# Editing an antibody against a monooxygenase

The target is an antibiotic biosynthesis monooxygenase from Actinomycetes.

Target sequence: MSADQQARPADQQSRPADQQSRPALPTTPVRVVVWYRAPSSDAAAVETAYHEVSRTLEGTPGLLSNELLRSATDKASFAVMSHWESGQAFDTWERGPSHQASTAPLVPYLDRAPDRRFELYEVTAAY

Starting antibody Fv, numbered sequentially along each of its VH and VL chains: VH: QVQLVQSGAEVKKPGSSVKVSCKASGGNFELYGTHWVRQAPGQGLEYLGYIFPVDGYTNYNEKFKGRVTITADKSTSTAYMELSSLRSEDTAVYYCARDENFWWPFELAYWGQGTMVTVSS VL: DVVMTQSPLSLPVTLGQPASISCRSSQSLLEYFGYSMLYWFQQRPGQSPRRLIYKTSYRDSGVPDRFSGSGSGTDFTLKISRVEAEDVGVYYCMQGLQEPPTFGQGTKLEIK

Here is the predicted structure of the unmutated complex.
Amino acid sequence: MSADQQARPADQQSRPADQQSRPALPTTPVRVVVWYRAPSSDAAAVETAYHEVSRTLEGTPGLLSNELLRSATDKASFAVMSHWESGQAFDTWERGPSHQASTAPLVPYLDRAPDRRFELYEVTAAY
Amino acid sequence: QVQLVQSGAEVKKPGSSVKVSCKASGGNFELYGTHWVRQAPGQGLEYLGYIFPVDGYTNYNEKFKGRVTITADKSTSTAYMELSSLRSEDTAVYYCARDENFWWPFELAYWGQGTMVTVSS
Amino acid sequence: DVVMTQSPLSLPVTLGQPASISCRSSQSLLEYFGYSMLYWFQQRPGQSPRRLIYKTSYRDSGVPDRFSGSGSGTDFTLKISRVEAEDVGVYYCMQGLQEPPTFGQGTKLEIK
């Protein structure tokens, strides 16, 4: 990619924005789950990384809470569950400039099994 | 600024192997996926496989029947693709590509300059 | 594997006129956050591919705003509002949802 540069005259000539609105995301509260696995050599690795990441998330607009869950049947398996006021709030944060830097400490432990991508859940009922 | 610099062109005999390197500049090599794609002369793009250097996780396109091996050396920020049992139809330019978002892999944001591999008898 | 079908495969365009390239996938590229995982690449003659558009409609840094992407699910379009000489090359769509990622056949854009 040549990042050359200076805007060309055609690019400067008031071309209309061609972007549509963002993807249709739930306006209701959502929960986002991301799965992790601790290495056998360091059982505390995910927990340590989670605390580091969570300190950087304090004050994030629309983030209501987050939790670290450990599987009751596989002690190396973890999930981070975050609770967002809407899908749009999550999307804004995920696409924001600090998302990757703040979450990098957890990346070494991402569970890469083919069916273990992150999941988004819309809250459709609660008691 | 991410740059991917690949090893030079190779001429190989059928039945041999080739190993192409892809050196990344810029930080965080290990956190992002590195992908390999090839392009036979006058043809489209064909995906070979990928590696996440941070944990060594790989997955390969089944079409290569175990002939491809992808590795990474975190200390030199270099990924490698080895293709064995070469045939004339493996003649192609081989590209490495890298993601820029570890939440959304398979986006192939940055590309190397390509390595021509010619397989002829 | 997800099959990606582009049309047209050859696209001669008069300089300064719009161009449009269609890409269709054999299955939905919509993931549960509402993104369609569809990407556009440009390959100028003798060069490596360059990503232009990610997640259907987001332009990469440095890509002129005359390029736009749209679509959802299985049907996608890349548009160039005013073709310039530097736009000559082959354009590929790619899906990034299902492993392995797969590419369309390519659309060769030429100035006529």
């Amino acid at each position: 990619m040549s990042a050359d540069q200076q805007a060309r005259p055609a690019d400067q000539q008031s071309r209309p924005a061609d972007q549509q609105s963002r993807p249709a995301l739930p306006t209701t509260p959502v929960r986002v789950v991301v799965w992790y696995r601790a290495p056998s050599s360091d059982a505390a690795a995910v927990e340590t990384a989670y605390h580091e990441v969570s300190r950087t998330l304090e004050g994030t607009p629309g983030l209501l809470s987050n939790e670290l869950l450990r599987s009751a049947t596989d002690k190396a398996s973890f999930a981070v569950m975050s609770h967002w006021e809407s899908g749009q709030a999550f999307d804004t944060w995920e696409r924001g400039p600090s998302h990757q830097a703040s979450t990098a400490p957890l990346v070494p432990y991402l569970d890469r099994a083919p069916d273990r991508r992150f999941e988004l859940y819309e809250v459709t009922a609660a008691y | 600024q991410v740059q991917l610099v690949q090893s030079g062109a190779e001429v190989k005999k059928p039945g041999s192997s080739v190993k192409v390197s892809c050196k990344a500049s810029g930080g965080n090599f290990e956190l992002y996926g590195t992908h390999w794609v090839r392009q036979a002369p006058g043809q489209g793009l064909e995906y070979l496989g990928y590696i996440f250097p941070v944990d060594g996780y790989t997955n390969y396109n089944e079409k290569f029947k175990g002939r491809v091996t992808i590795t990474a050396d975190k200390s030199t920020s270099t990924a490698y693709m080895e293709l064995s049992s070469l045939r004339s139809e493996d003649t192609a330019v081989y590209y490495c590509a890298r993601d820029e978002n570890f939440w959304w892999p398979f986006e192939l944001a940055y590309w190397g300059q390509g390595t021509m591999v010619t397989v002829s008898s | 594997d997800v099959v990606m079908t582009q049309s047209p495969l050859s696209l001669p365009v008069t300089l300064g006129q719009p161009a449009s390239i269609s890409c269709r996938s054999s299955q939905s590229l919509l993931e549960y956050f509402g993104y369609s995982m569809l990407y556009w690449f440009q390959q100028r003659p003798g060069q490596s591919p360059r990503r232009l558009i990610y997640k259907t409609s987001y332009r990469d840094s440095g890509v002129p705003d005359r390029f736009s992407g749209s679509g959802s699910g299985t049907d996608f379009t890349l548009k160039i509002s005013r073709v310039e000489a530097e736009d000559v090359g082959v354009y590929y769509c790619m899906q990034g949802l299902q492993e392995p990622p797969t590419f369309g056949q390519g659309t060769k854009l030429e100035i006529k």

All structures and binding effects described here are computed, not measured.

## The first loops of VH and VL

Q: How does predicted affinity change with VH L31Y, VH Y32W and VL Y32G?

A: It falls sharply. In the starting design, VH Leu31 rests on target Val107, VH Tyr32 grazes target Gln100, and VL Tyr32 lies against target Glu119 and Leu120. The variant cannot be placed reliably on the target, so its contacts are unknown. Larger VH rings may crowd the interface, while glycine removes a VL packing surface. The starting design remains the parent sequence.

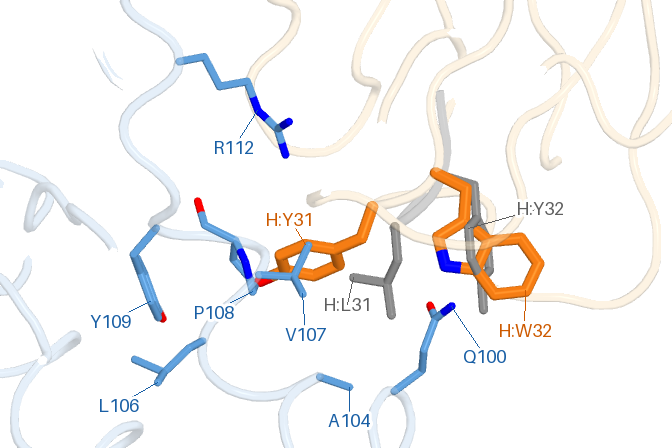
VH L31Y and Y32W overlaid on the earlier pose near target Gln100 and Val107, with old side chains gray, new ones orange and target residues blue. Only one of the repeated predictions is pictured each time, with dashes for its possible hydrogen bonds; a bond that most other predictions lack is treated as absent in the text.

## VH CDR3 and the VL loops

Q: Is the antibody predicted to be a worse binder after VH F102W and VL Y35I?

A: No, it is predicted to bind better. Like the phenylalanine, VH Trp102 touches target Val107 and makes a backbone hydrogen bond to target Gln100. It adds hydrogen bonds to target Gln100 and Thr103, and its ring offers an NH donor that phenylalanine lacks. VL residue 35 trades target Pro23, Asp91 and Arg95 for Leu25, a natural hydrophobic partner for isoleucine. The pose shifts, and either edit could be responsible. Both enter the parent sequence.

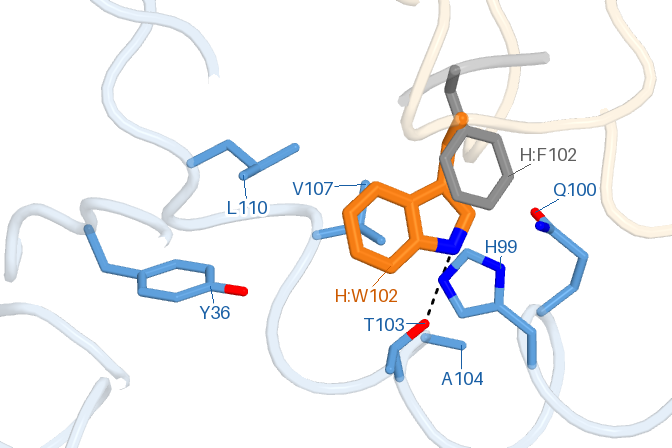
VH F102W beside target Gln100, Thr103, Val107 and Leu110.

Q: Is the variant with VH E100T, VL E31L and VL F33L expected to bind worse?

A: No, better. VL Glu31 has no stable partner, whereas leucine there reaches target Phe118. VL Leu33 keeps only target Pro26 from the phenylalanine's broader patch, and VH residue 100 skims target Gln100 before and after. As the antibody repositions, covering an aromatic ring and shedding two unpaired charges may help. All three edits carry forward.

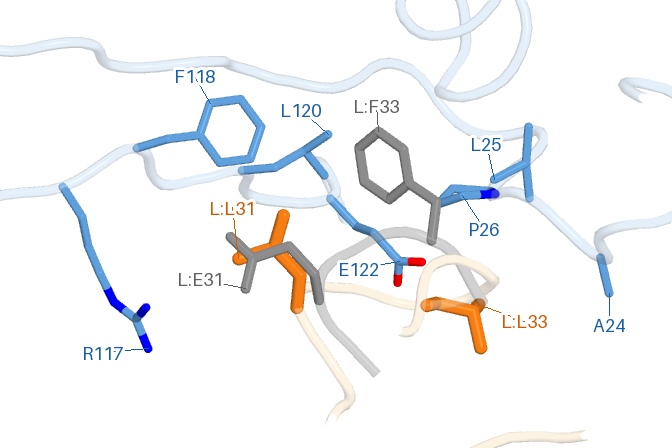
VL F33L and E31L near target Pro26, Phe118 and Leu120.

Q: Do VL I35V, Y54G and Y58W leave modelled binding better or worse than the parent sequence's?

A: Much worse. The shorter VL Val35 loses target Leu25, and glycine at VL framework position 54 loses target Arg95. VL Trp58 still meets that arginine but lacks the tyrosine's contact with target Pro23 and hydrogen bond to Asp91. Together, these losses plausibly loosen the VL side.

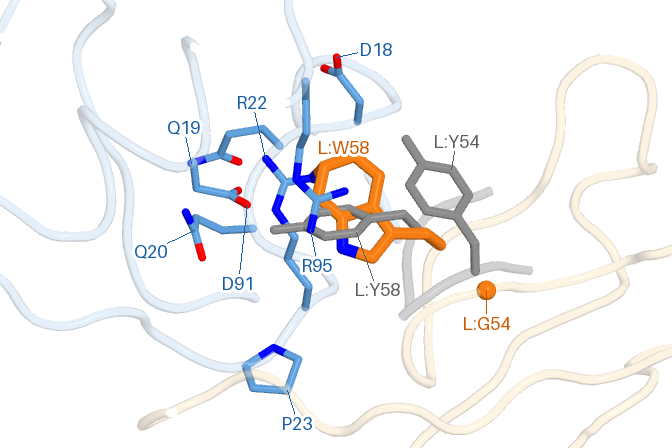
VL Y58W and Y54G near target Pro23, Asp91 and Arg95.

## Around the target's prolines

Q: In the prediction, is the combination of VH V54Y, VH D99I and VL Q98K affinity-enhancing, affinity-reducing or affinity-neutral?

A: Affinity-enhancing. VH residue 54 stays on target Pro108, now offering an aromatic face, which often suits proline. The other two positions have no lasting target contact before or after, so any contribution is probably indirect. VH Phe52 moves from target Arg112 to Val107 and Pro108, and VH Asn101 gains a hydrogen bond to target Gln100. The credit cannot be divided, and all three edits join the parent sequence.

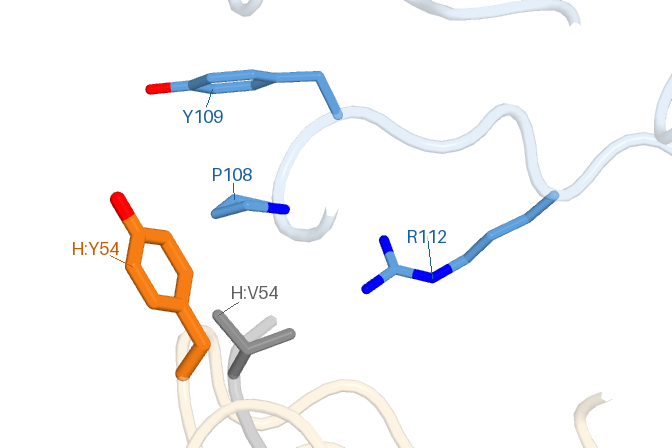
VH V54Y beside target Pro108, Tyr109 and Arg112.

Q: Do VH L31Q, VL L33M and VL G34V strengthen or weaken the modelled complex?

A: They weaken it greatly. In the parent sequence, VH Leu31 covers target Val107 and Pro108, VL Leu33 meets target Pro26, and VL Gly34 brushes target Pro23 through Leu25. No trustworthy pose emerges for the variant. Glutamine may be too polar for its patch, or valine may not fit a loop shape that glycine allows.

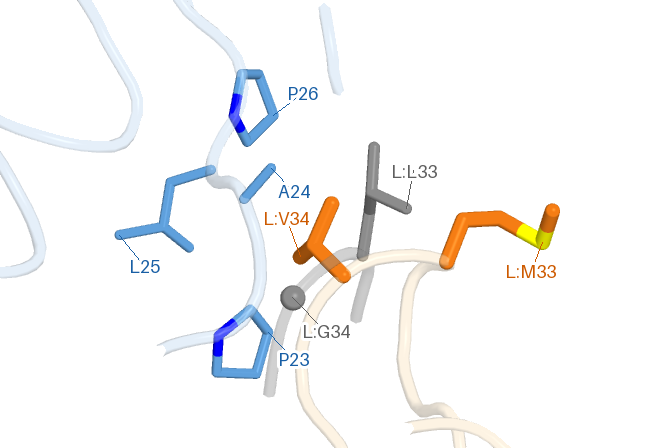
VL G34V and L33M beside target Pro23, Ala24, Leu25 and Pro26.

## The VH tryptophans and target Arg112

Q: What happens to predicted affinity with VH Y54F, Y57D and W103L?

A: It holds steady. VH Phe54 retains target Pro108, and VH Asp57 replaces packing against target Arg112 with a salt bridge. VH Trp103 sits among target Val34, Phe90, Trp93, Glu94, His99, Leu110 and Phe118; of these, leucine keeps only Val34 and Phe118. The new charge pair might offset the lost packing. The parent sequence is unchanged.

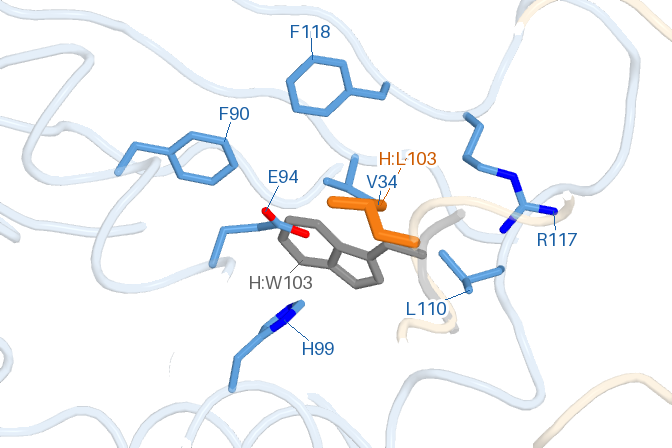
VH W103L among target Val34, Phe90, His99 and Phe118.

Q: Is the antibody a worse predicted binder after VH W102E and VL E99S?

A: No, it is expected to bind about the same. VH Glu102 gives up the tryptophan's hydrogen bonds to target Gln100 and Thr103 but keeps Val107. It gains a backbone hydrogen bond to target Arg117 and a salt bridge to target Arg112, while VH Asp55 loses its own bridge, suggesting that one acid stands in for another. VL residue 99 has no steady partner either way. Neither edit is kept.

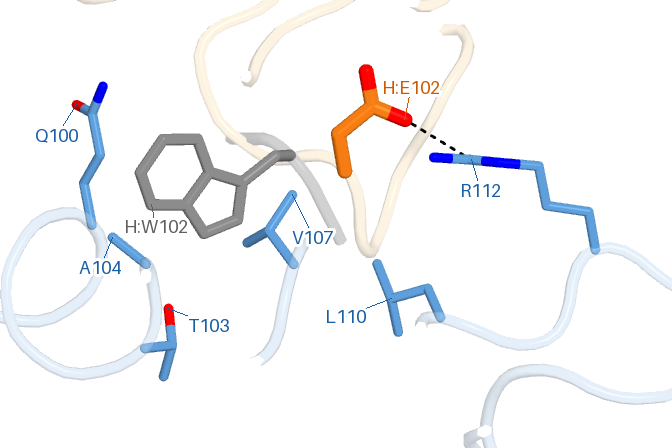
VH W102E near target Gln100, Val107 and Arg112.

Q: Is the variant with VH Y57D, W103L and W104Y expected to bind worse?

A: No, about equally. VH Tyr104 reproduces the tryptophan's hydrogen bond to target Glu94 and its packing on Phe118. VH Leu103 again covers less of the pocket, and this time VH Asp57 only grazes target Arg112. Leucine thus seems tolerated even without an added salt bridge. The parent sequence stands.

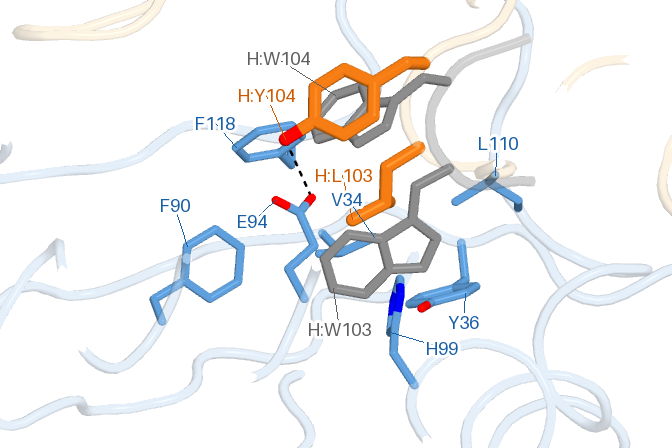
VH W103L and W104Y near target Val34, Glu94 and Phe118.

Q: Do VH D55I and Y57F leave predicted binding better or worse?

A: Far worse. VH Phe57 lies against target Arg112 as the tyrosine does, but VH Ile55 cannot replace the aspartate's salt bridge to it. The pose shifts, and VH Trp102 loses a hydrogen bond to target Gln100. Leaving the arginine without an acidic partner is the likeliest cause, although neither edit is tested alone.

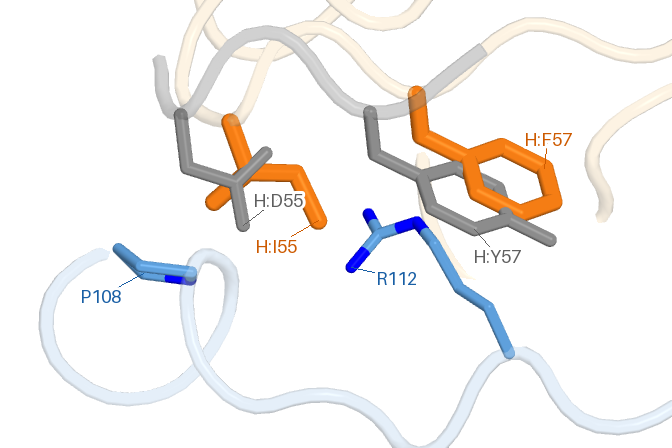
VH D55I and Y57F beside target Pro108 and Arg112.

## Around target Phe118

Q: Is VH W104Y with VL L31P predicted to enhance affinity, reduce it or be neutral?

A: To reduce it. VH Tyr104 again preserves the contacts with target Glu94 and Phe118, but VL Pro31 loses the leucine's hold on that phenylalanine. In the shifted pose, VL Tyr32 also leaves target Phe90 and Leu120. Because VH W104Y appears in an earlier neutral variant, suspicion falls on the proline, which may distort its loop.

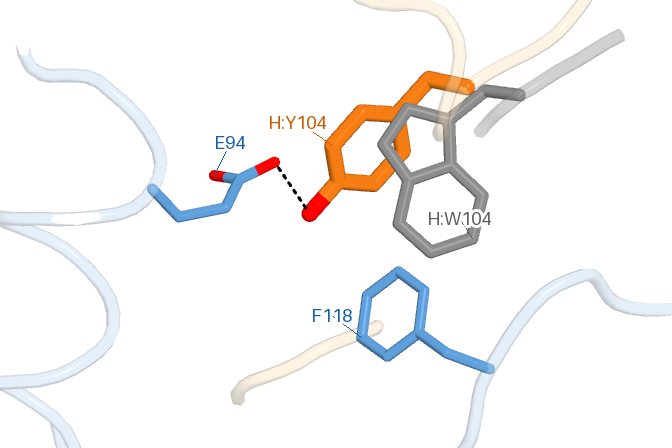
VH W104Y beside target Glu94 and Phe118.

Q: Do VH Y57D, VH W103L and VL T56S strengthen or weaken the computed complex?

A: They do neither. VH Asp57 swaps packing on target Arg112 for a salt bridge, while VH Leu103 keeps target Val34, Glu94 and Phe118 from the tryptophan's wider footprint. VL residue 56 makes no stable contact in either form. The pocket again appears to accept a smaller hydrophobic residue, but the edits are not adopted.

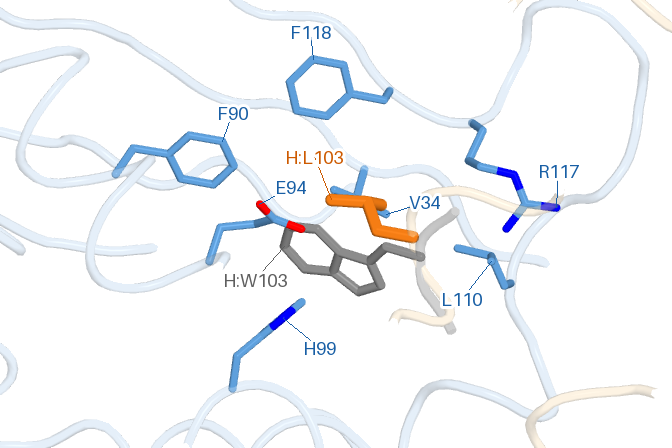
VH W103L among target Val34, Glu94 and Phe118.

## Target Gln100 and Pro26

Q: How does predicted affinity respond to VH N101S, VL L33F and VL Y54N?

A: It drops steeply. VH Asn101 hydrogen-bonds to target Glu94 and Gln100, which the shorter serine scarcely reaches. VL Asn54 loses the tyrosine's contact with target Arg95. VL Phe33 keeps target Pro26 and adds Val30 and Glu122, yet the pose shifts and VH Trp102 and Trp103 both lose contacts. The extra packing apparently cannot make up for these losses.

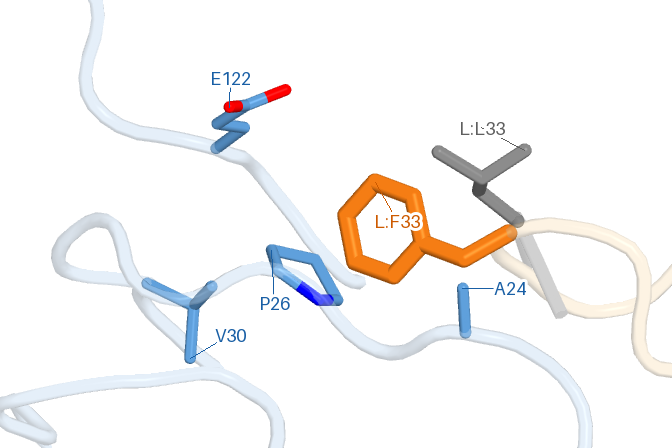
VL L33F near target Pro26, Val30 and Glu122.

Q: Is the antibody predicted to bind worse after VH Y57W and W102S?

A: No, about the same. VH Trp57 takes over the tyrosine's contact with target Arg112. VH Ser102 loses the tryptophan's contacts with target Thr103 and Ala104, but still hydrogen-bonds to target Gln100 and touches Val107. A large ring therefore seems optional at VH 102. Neither edit carries forward.

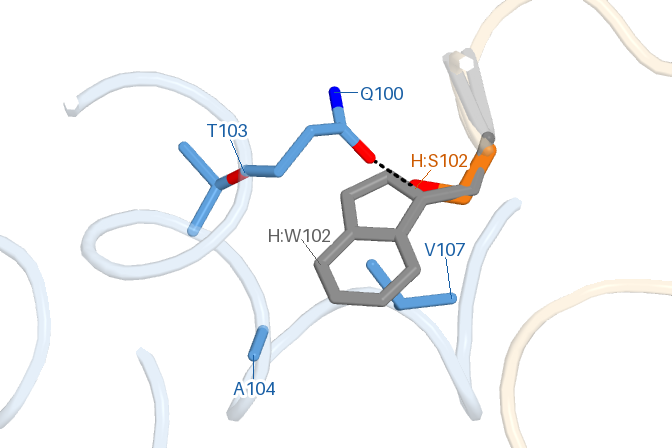
VH W102S beside target Gln100, Thr103, Ala104 and Val107.

## The whole interface

The best design carries VH V54Y, D99I, E100T and F102W with VL E31L, F33L, Y35I and Q98K. It is predicted to bind far better than the starting antibody, and its interface is modelled with confidence.

Final sequence: VH: QVQLVQSGAEVKKPGSSVKVSCKASGGNFELYGTHWVRQAPGQGLEYLGYIFPYDGYTNYNEKFKGRVTITADKSTSTAYMELSSLRSEDTAVYYCARITNWWWPFELAYWGQGTMVTVSS VL: DVVMTQSPLSLPVTLGQPASISCRSSQSLLLYLGISMLYWFQQRPGQSPRRLIYKTSYRDSGVPDRFSGSGSGTDFTLKISRVEAEDVGVYYCMQGLKEPPTFGQGTKLEIK

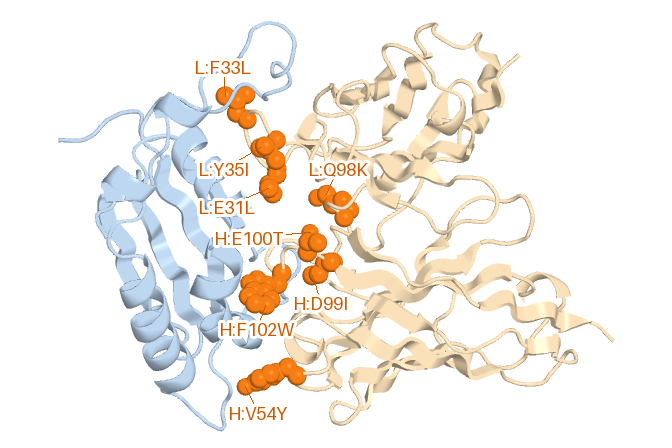
The final complex, with the target pale blue, the antibody pale orange and side chains that differ from the start as orange spheres.

Because edits always come in groups, preferences at single positions are inferences. At the centre, the predictions favor a hydrophobic VH 103, tryptophan or leucine, against target Val34 and Phe118. Beside it, they favor a hydrogen-bonding aromatic at VH 104 for target Glu94, and VH Asn101 linking target Glu94 and Gln100. Target Val107 and Pro108 suit VH Leu31 and aromatic rings at VH 52 and 54. Target Arg112 suits an acidic partner, here VH Asp55, while VH 57 and 102 accept varied side chains.

On the other chain, the predictions favor aliphatic residues at VL 31, 33 and 35, facing target Phe118, Pro26 and Leu25 respectively. They also favor keeping VL Tyr32 on target Leu120, and VL Tyr54 and Tyr58 on target Arg95. They argue against shrinking VL Tyr32 or Tyr54, placing proline at VL 31 or valine at VL 34, making VH 31 bulky or polar, and leaving target Arg112 without a countercharge.